The target was replication protein RepB from Bifidobacterium.

Target sequence: MTIQTIRKKRPLPAKELAEAYGVSVRTIKYWNSQTREDWIDEQATLRESIRAYHDDDGHSWSQTAEHFNMTQGAVRQRAYRARKEREAEAKAARPE

Starting minibinder sequence: SLIERKMAEARAEMTRYSNILRNQRLSSEERAKYMDQFREHFNRFITLSMQKALDDAEAHHHHQ

All structures and binding outcomes described here were predicted by computation, and none was measured.

## Variant 1: R11A, R39K and N43V

In the starting binder, R11 on helix 1 grazed target Y21. On helix 2, R39 lay against target W31 and N43 formed a hydrogen bond to target T35. Together, R11A, R39K and N43V appeared to boost predicted binding, and all three were carried forward.

A11 made no lasting contact, K39 still rested on target W31, and V43 only brushed target T35. Lysine, like arginine, has a long aliphatic stem and a positive tip, both suited to a tryptophan ring. The hydrogen bond was apparently dispensable, but the contacts did not explain the gain.

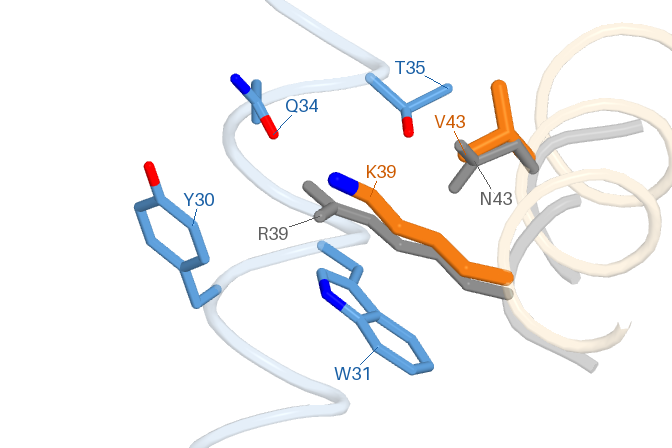
R39K and N43V are shown near target Y30, W31, Q34 and T35, with old side chains in gray, new ones in orange and target residues in blue. Throughout, dashed lines are the polar contacts of just the one model drawn; the discussion ignores those that don't recur across predictions.

## Variant 2: E40Q and I46M

Both substitutions fell on binder helix 2, where E40 had no regular partner and I46 sat against target T35. Relative to the best design so far, E40Q with I46M gave a better predicted binder, and both were kept.

Q40 remained free of the target. M46 lightly touched target N32 and T35, while binder M35 gained contact with target W31. A flexible, unbranched methionine may have let the helix settle better, although removing the charge at position 40 could also have contributed.

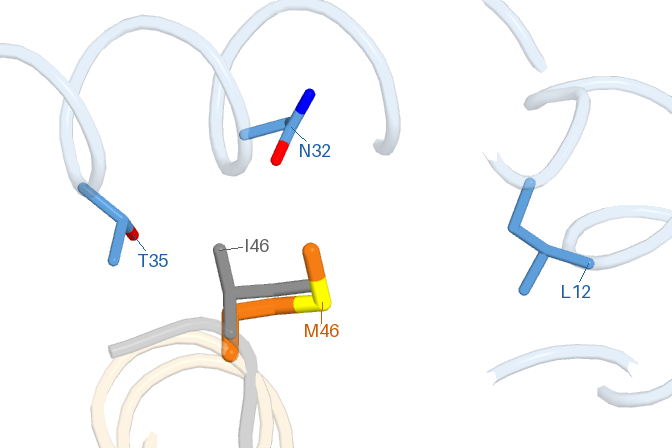
I46M is shown with target L12, N32 and T35.

## Variant 3: F45G and L54Q

On binder helix 2, F45G removed a ring that had no consistent target contact, and L54Q replaced a leucine resting on target W39. Following these substitutions, the binder was expected to bind about as tightly as the best design so far. Neither was kept.

G45 made no contact. Q54 stayed against target W39 and added a hydrogen bond to target Q43, while binder M46 settled onto target N32, T35 and R36. These gains may have been offset by glycine's tendency to destabilize a helix, or may simply have mattered little.

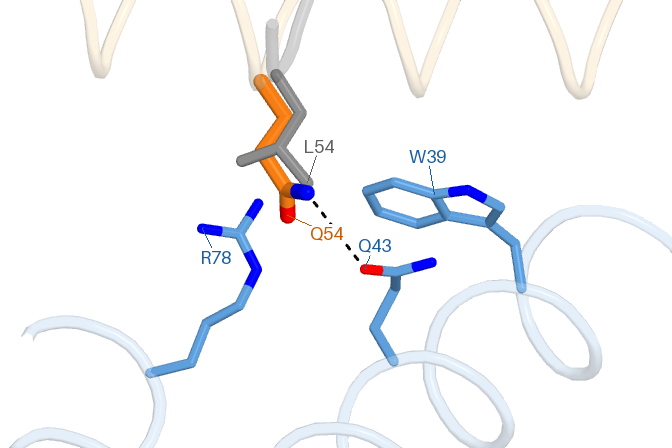
L54Q is shown with target W39, Q43 and R78.

## Variant 4: T15Y and M50I

Binder T15, on helix 1, only skimmed target Y21, whereas M50, on helix 2, lay across target T35, R36 and W39. With T15Y and M50I, affinity was predicted to decrease sharply, and the pair was discarded.

The binder could no longer be placed reliably on the target. Isoleucine branches close to the backbone and may have lacked methionine's reach, but a bulky tyrosine at position 15 could equally have crowded target Y21.

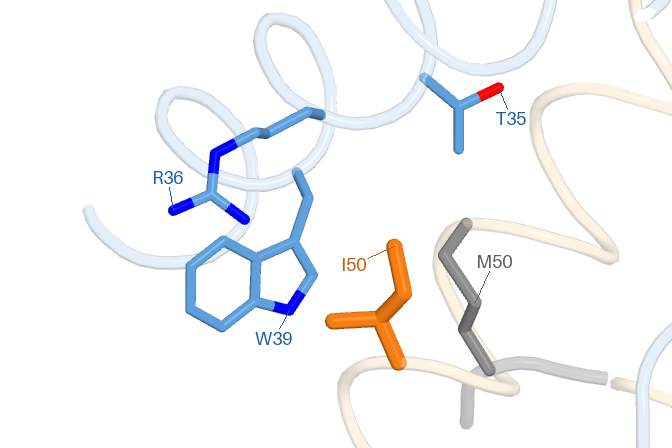
M50I is shown with target T35, R36 and W39.

## Variant 5: F38M, M46S and E58S

Along binder helix 2, F38 nestled against target Y21, V23 and W31, M46 brushed target N32 and T35, and E58 formed a salt bridge with target R78. The affinity of the F38M, M46S and E58S variant was estimated to be lower than that of the best design so far, and it was set aside.

M38 retained only target Y21, and S46 kept the light contacts. S58 formed hydrogen bonds to target Q77 and R78, and binder K39 gained one to target Q34. These probably failed to repay the loss of aromatic packing and a charge pair, since exposed hydrogen bonds compete with water.

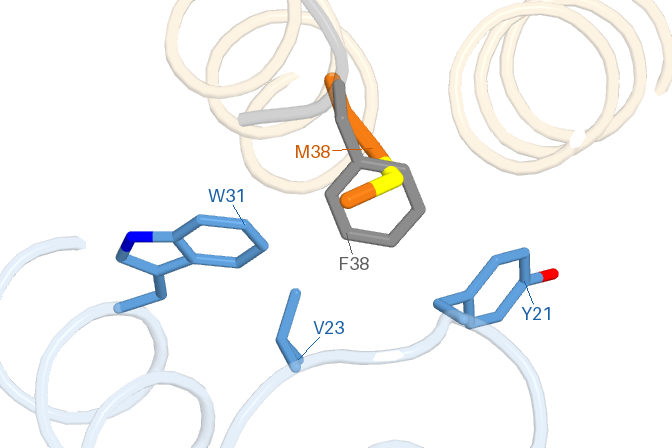
F38M is shown with target Y21, V23 and W31.

## Variant 6: M46N and E58K

M46N put a short polar amide where methionine had grazed target N32 and T35, and E58K reversed the charge paired with target R78. In the model, the combination appeared to compromise binding severely, and it was rejected.

No credible complex emerged. Repulsion between binder K58 and target R78 was a plausible cause, though asparagine, a poor helix former, may have added to the damage.

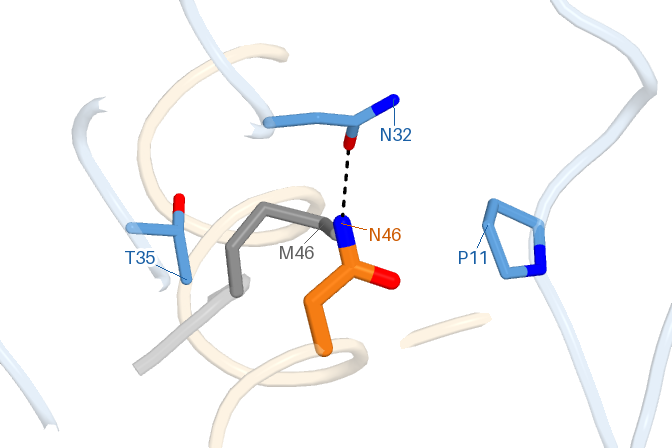
M46N is shown with target P11, N32 and T35.

## Variant 7: R22M and M46N

Here M46N, beside target N32 and T35, was paired with R22M on helix 1. Binder R22 had donated a hydrogen bond to the backbone of target A20 and leaned on target Y21. Relative to the best design so far, the pair made a far poorer predicted binder and was dropped.

M22 scarcely reached target A20, while N46 met target P11 and formed a hydrogen bond to target N32. Methionine's side chain cannot donate a hydrogen bond, so helix 1 may have lost an anchor. However, both variants containing N46 had fared badly, leaving it under suspicion too.

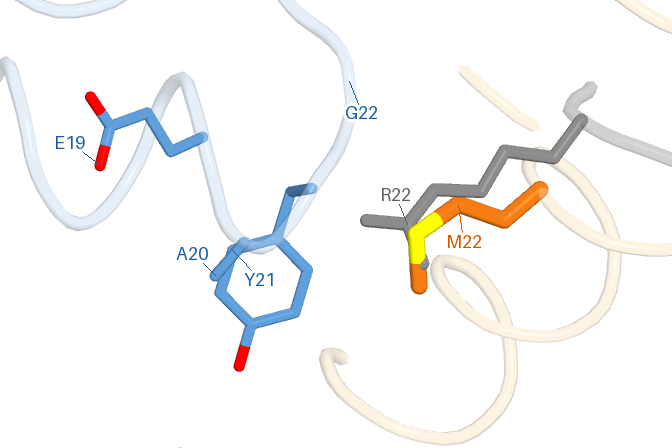
R22M is shown with target E19, A20, Y21 and G22.

## Variant 8: R31E and A53D

R31E and A53D made binder helix 2 more negative at two positions with no persistent target contact. Following these substitutions, the binder was predicted to bind more tightly, and it became the best design so far.

Neither new residue engaged the target steadily, but binder M14 and F42 both gained contact with target I3. The added negative charge may have complemented the target's many lysines and arginines at a distance. Direct contacts did not reveal which substitution mattered.

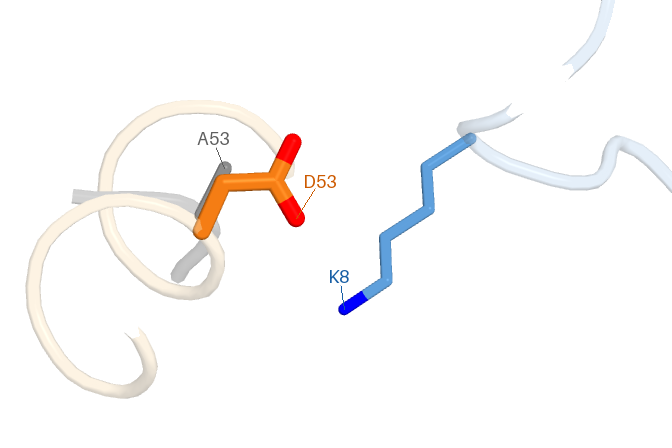
A53D is shown with target K8.

## Variant 9: F42L and M50I

Binder F42, midway along helix 2, was surrounded by target I3, I28, W31 and N32, while M50 spanned target T35, R36 and W39. With F42L and M50I, affinity was expected to fall steeply, and neither was adopted.

The prediction yielded no dependable binding geometry. Both replacements were hydrophobic, which suggested that shape mattered as well: leucine lacks phenylalanine's broad face, and isoleucine lacks methionine's flexibility. M50I had now accompanied two large losses, although never alone.

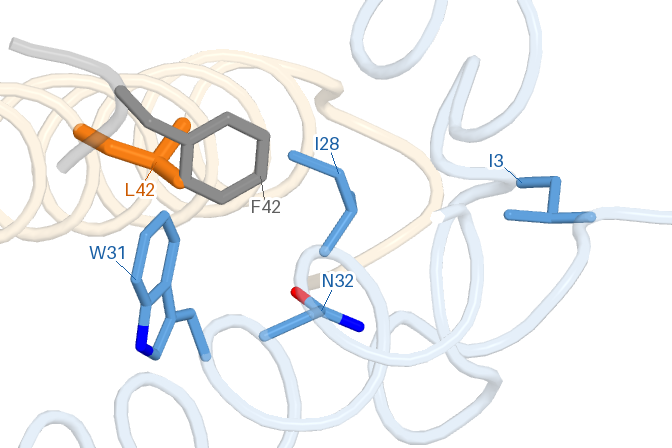
F42L is shown with target I3, I28, W31 and N32.

## Variant 10: F42Y and V43I

F42Y added a hydroxyl to the ring lying among target I3, I28, W31 and N32, and V43I enlarged a residue that brushed target T35. This variant's affinity was estimated to be far lower than that of the best design so far, and it was not retained.

The binder shifted on the target. Y42 lay against target L17 and W31, I43 still grazed target T35, and binder M46 reached target P11. Binder M14 and F45 lost target I3, and binder A11 lost a contact it had by then acquired with target Q4. Burying a hydroxyl in a largely nonpolar pocket is costly, so tyrosine was the likelier cause, though its effect was not isolated.

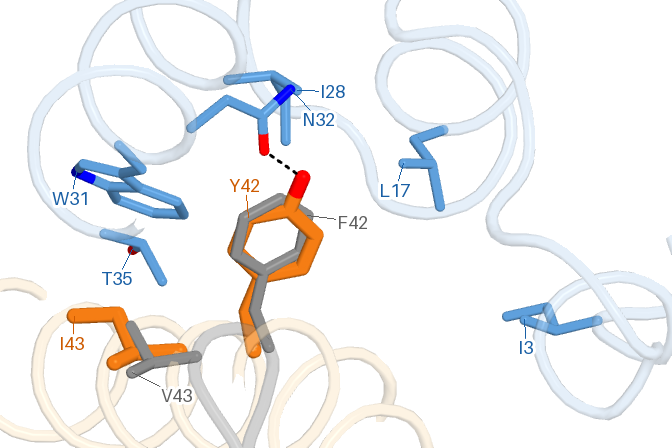
F42Y and V43I are shown with target I3, L17, I28, W31, N32 and T35.

## Variant 11: R22Y and M50F

R22Y and M50F placed aromatic rings where binder R22 had bonded to the backbone of target A20 and M50 had covered target T35, R36 and W39. The substitutions appeared to compromise predicted binding and were left behind.

F50 kept methionine's partners, but Y22 had no stable hold on the target. Binder A11 also lost target Q4, and F42 lost target I3. The missing backbone hydrogen bond offered the simplest explanation, although the rigid ring at position 50 might have nudged the binder.

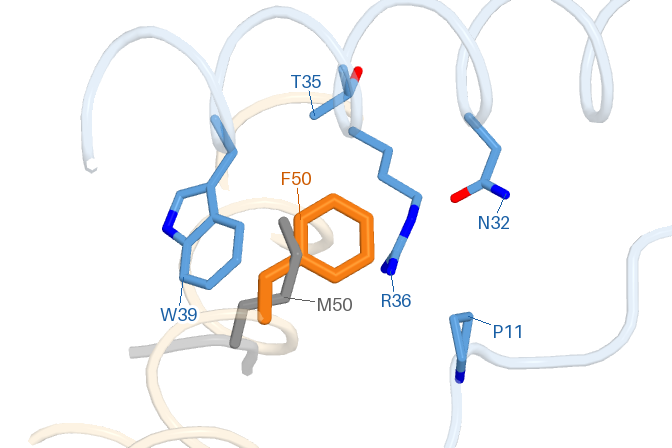
M50F is shown with target P11, N32, T35, R36 and W39.

## Variant 12: M14E, F42Y and E58D

Binder M14, on helix 1, touched target I3 and Y21, F42 sat among target I3, I28, W31 and N32, and E58 paired with target R78. Relative to the best design so far, M14E, F42Y and E58D made a much poorer binder in the model, and all were discarded.

No trustworthy arrangement of the two chains was found. Each change was a plausible cause: glutamate brought charge to a nonpolar contact, tyrosine repeated the suspect hydroxyl, and aspartate shortened the reach toward target R78.

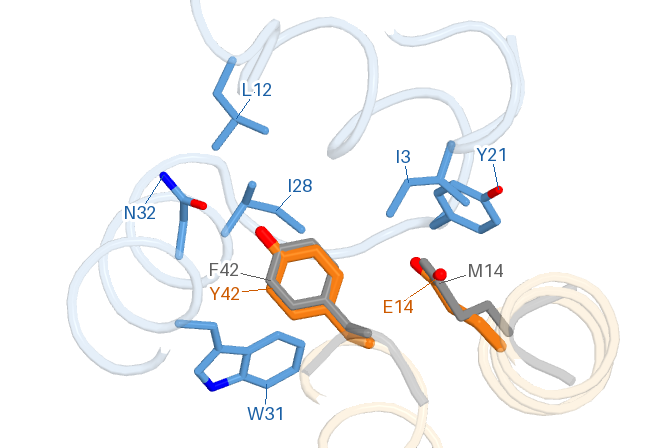
F42Y and M14E are shown with target I3, L12, Y21, I28, W31 and N32, with the variant laid onto the earlier design's pose.

## Variant 13: V43E and L54M

Binder V43 made glancing contact with target T35, and L54 rested on target W39. Following V43E and L54M, the binder was predicted to bind far less tightly, so both were rejected.

Its position on the target became uncertain. Because position 54 had earlier tolerated glutamine, V43E seemed the likelier cause, perhaps because it placed a carboxylate where water had limited access. An effect of methionine could not be excluded.

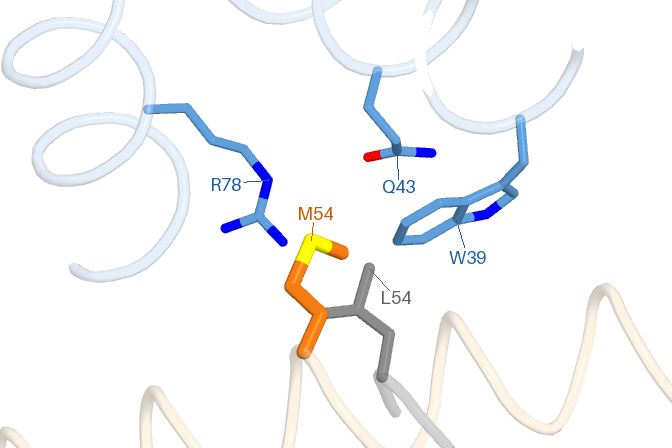
L54M is shown with target W39, Q43 and R78.

## Variant 14: M35F and K39L

Binder M35 and K39, a turn apart on helix 2, both lay against target W31, and M35 also touched target V23. With M35F and K39L, computed affinity dropped greatly, and the pair was not kept.

There was no reliable complex to inspect. Phenylalanine may have been too bulky for methionine's place, while leucine gave up the length and positive charge that both arginine and lysine had offered the tryptophan.

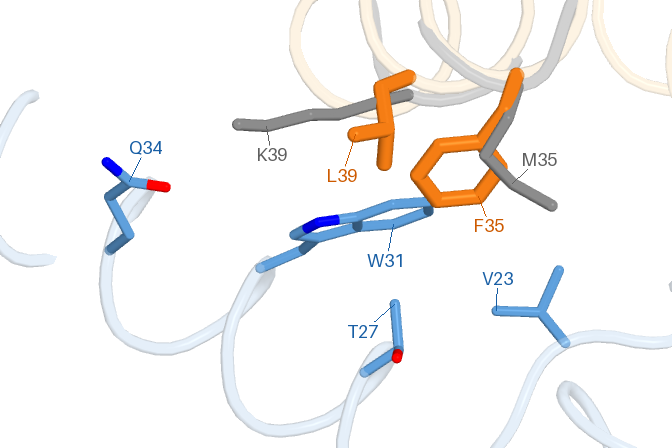
K39L and M35F are shown with target V23, T27, W31 and Q34, with the variant superimposed on the earlier design's pose.

## Variant 15: S18D and F45Y

Binder S18, on helix 1, sat against target Y21 and formed a hydrogen bond to its backbone. Binder F45 by now touched target I3 and Q4. The affinity of the S18D and F45Y variant was estimated to be far below that of the best design so far, and it was set aside.

The model did not settle on a convincing binding mode. Aspartate is larger than serine and, when charged, cannot donate a side-chain hydrogen bond, so it probably fitted poorly beside the target backbone. The earlier tolerance of F45G did not clear F45Y, because that ring had not then been engaged.

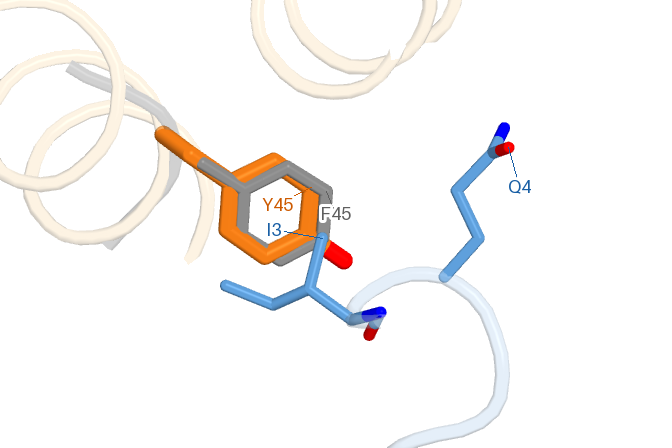
F45Y is shown with target I3 and Q4, with the variant laid onto the earlier design's pose.

## Variant 16: M14F and K39L

M14F enlarged the binder residue touching target I3 and Y21, and K39L removed the lysine lying on target W31. Together they appeared to weaken predicted binding drastically, and neither was carried forward.

Again, no bound structure could be assigned with confidence. K39L had now featured in two large losses, as had replacement of M14. Either a crowded ring at position 14 or the missing charge at position 39 could have been responsible.

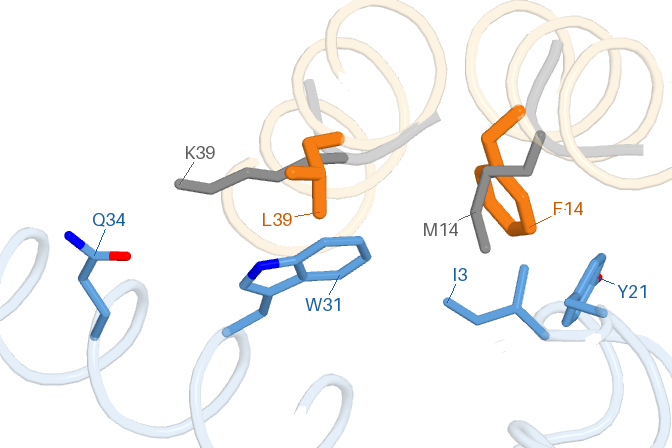
K39L and M14F are shown with target I3, Y21, W31 and Q34, with the variant superimposed on the earlier design's pose.

## The final design

Variant 8 was the best design overall and was predicted to bind far better than the starting binder, with a confidently modelled interface. It carried R11A, R31E, R39K, E40Q, N43V, I46M and A53D.

Final sequence: SLIERKMAEAAAEMTRYSNILRNQRLSSEEEAKYMDQFKQHFVRFMTLSMQKDLDDAEAHHHHQ

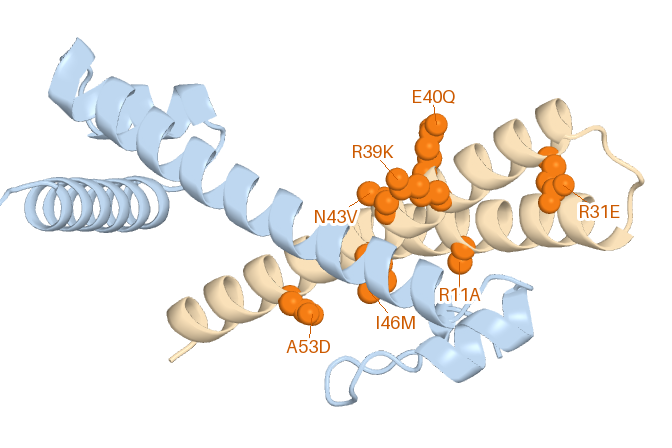
The whole final complex is shown with the target in pale blue, the binder in pale orange and the side chains that differ from the start as orange spheres.

## What the target wants from a binder

Because substitutions were always made in groups, the preference at any one position remained an inference. The predictions favored a hydrophobic core on binder helix 2, with methionine at 35 and phenylalanines at 38 and 42 gathered around target W31, and a long, positive side chain at 39 beside them. Farther along, they favored methionine at 50 across target T35, R36 and W39, and glutamate at 58 opposite target R78. Either leucine or glutamine at 54 could cover target W39.

On helix 1, the predictions favored methionine at 14 against target I3 and Y21, with serine at 18 and arginine at 22 bonding to the target backbone. Binder A11 and F45 completed the contact near the target's N terminus.

Predicted gains came mostly from the margins of the interface, in variants that included valine at 43, methionine at 46 and acidic residues at 31 and 53. The predictions argued against reshaping the core even conservatively, especially with leucine or tyrosine at 42 or isoleucine at 50. They also disfavored variants with acidic residues at 14, 18 or 43, leucine at 39, asparagine at 46, or a replacement for binder R22 or E58.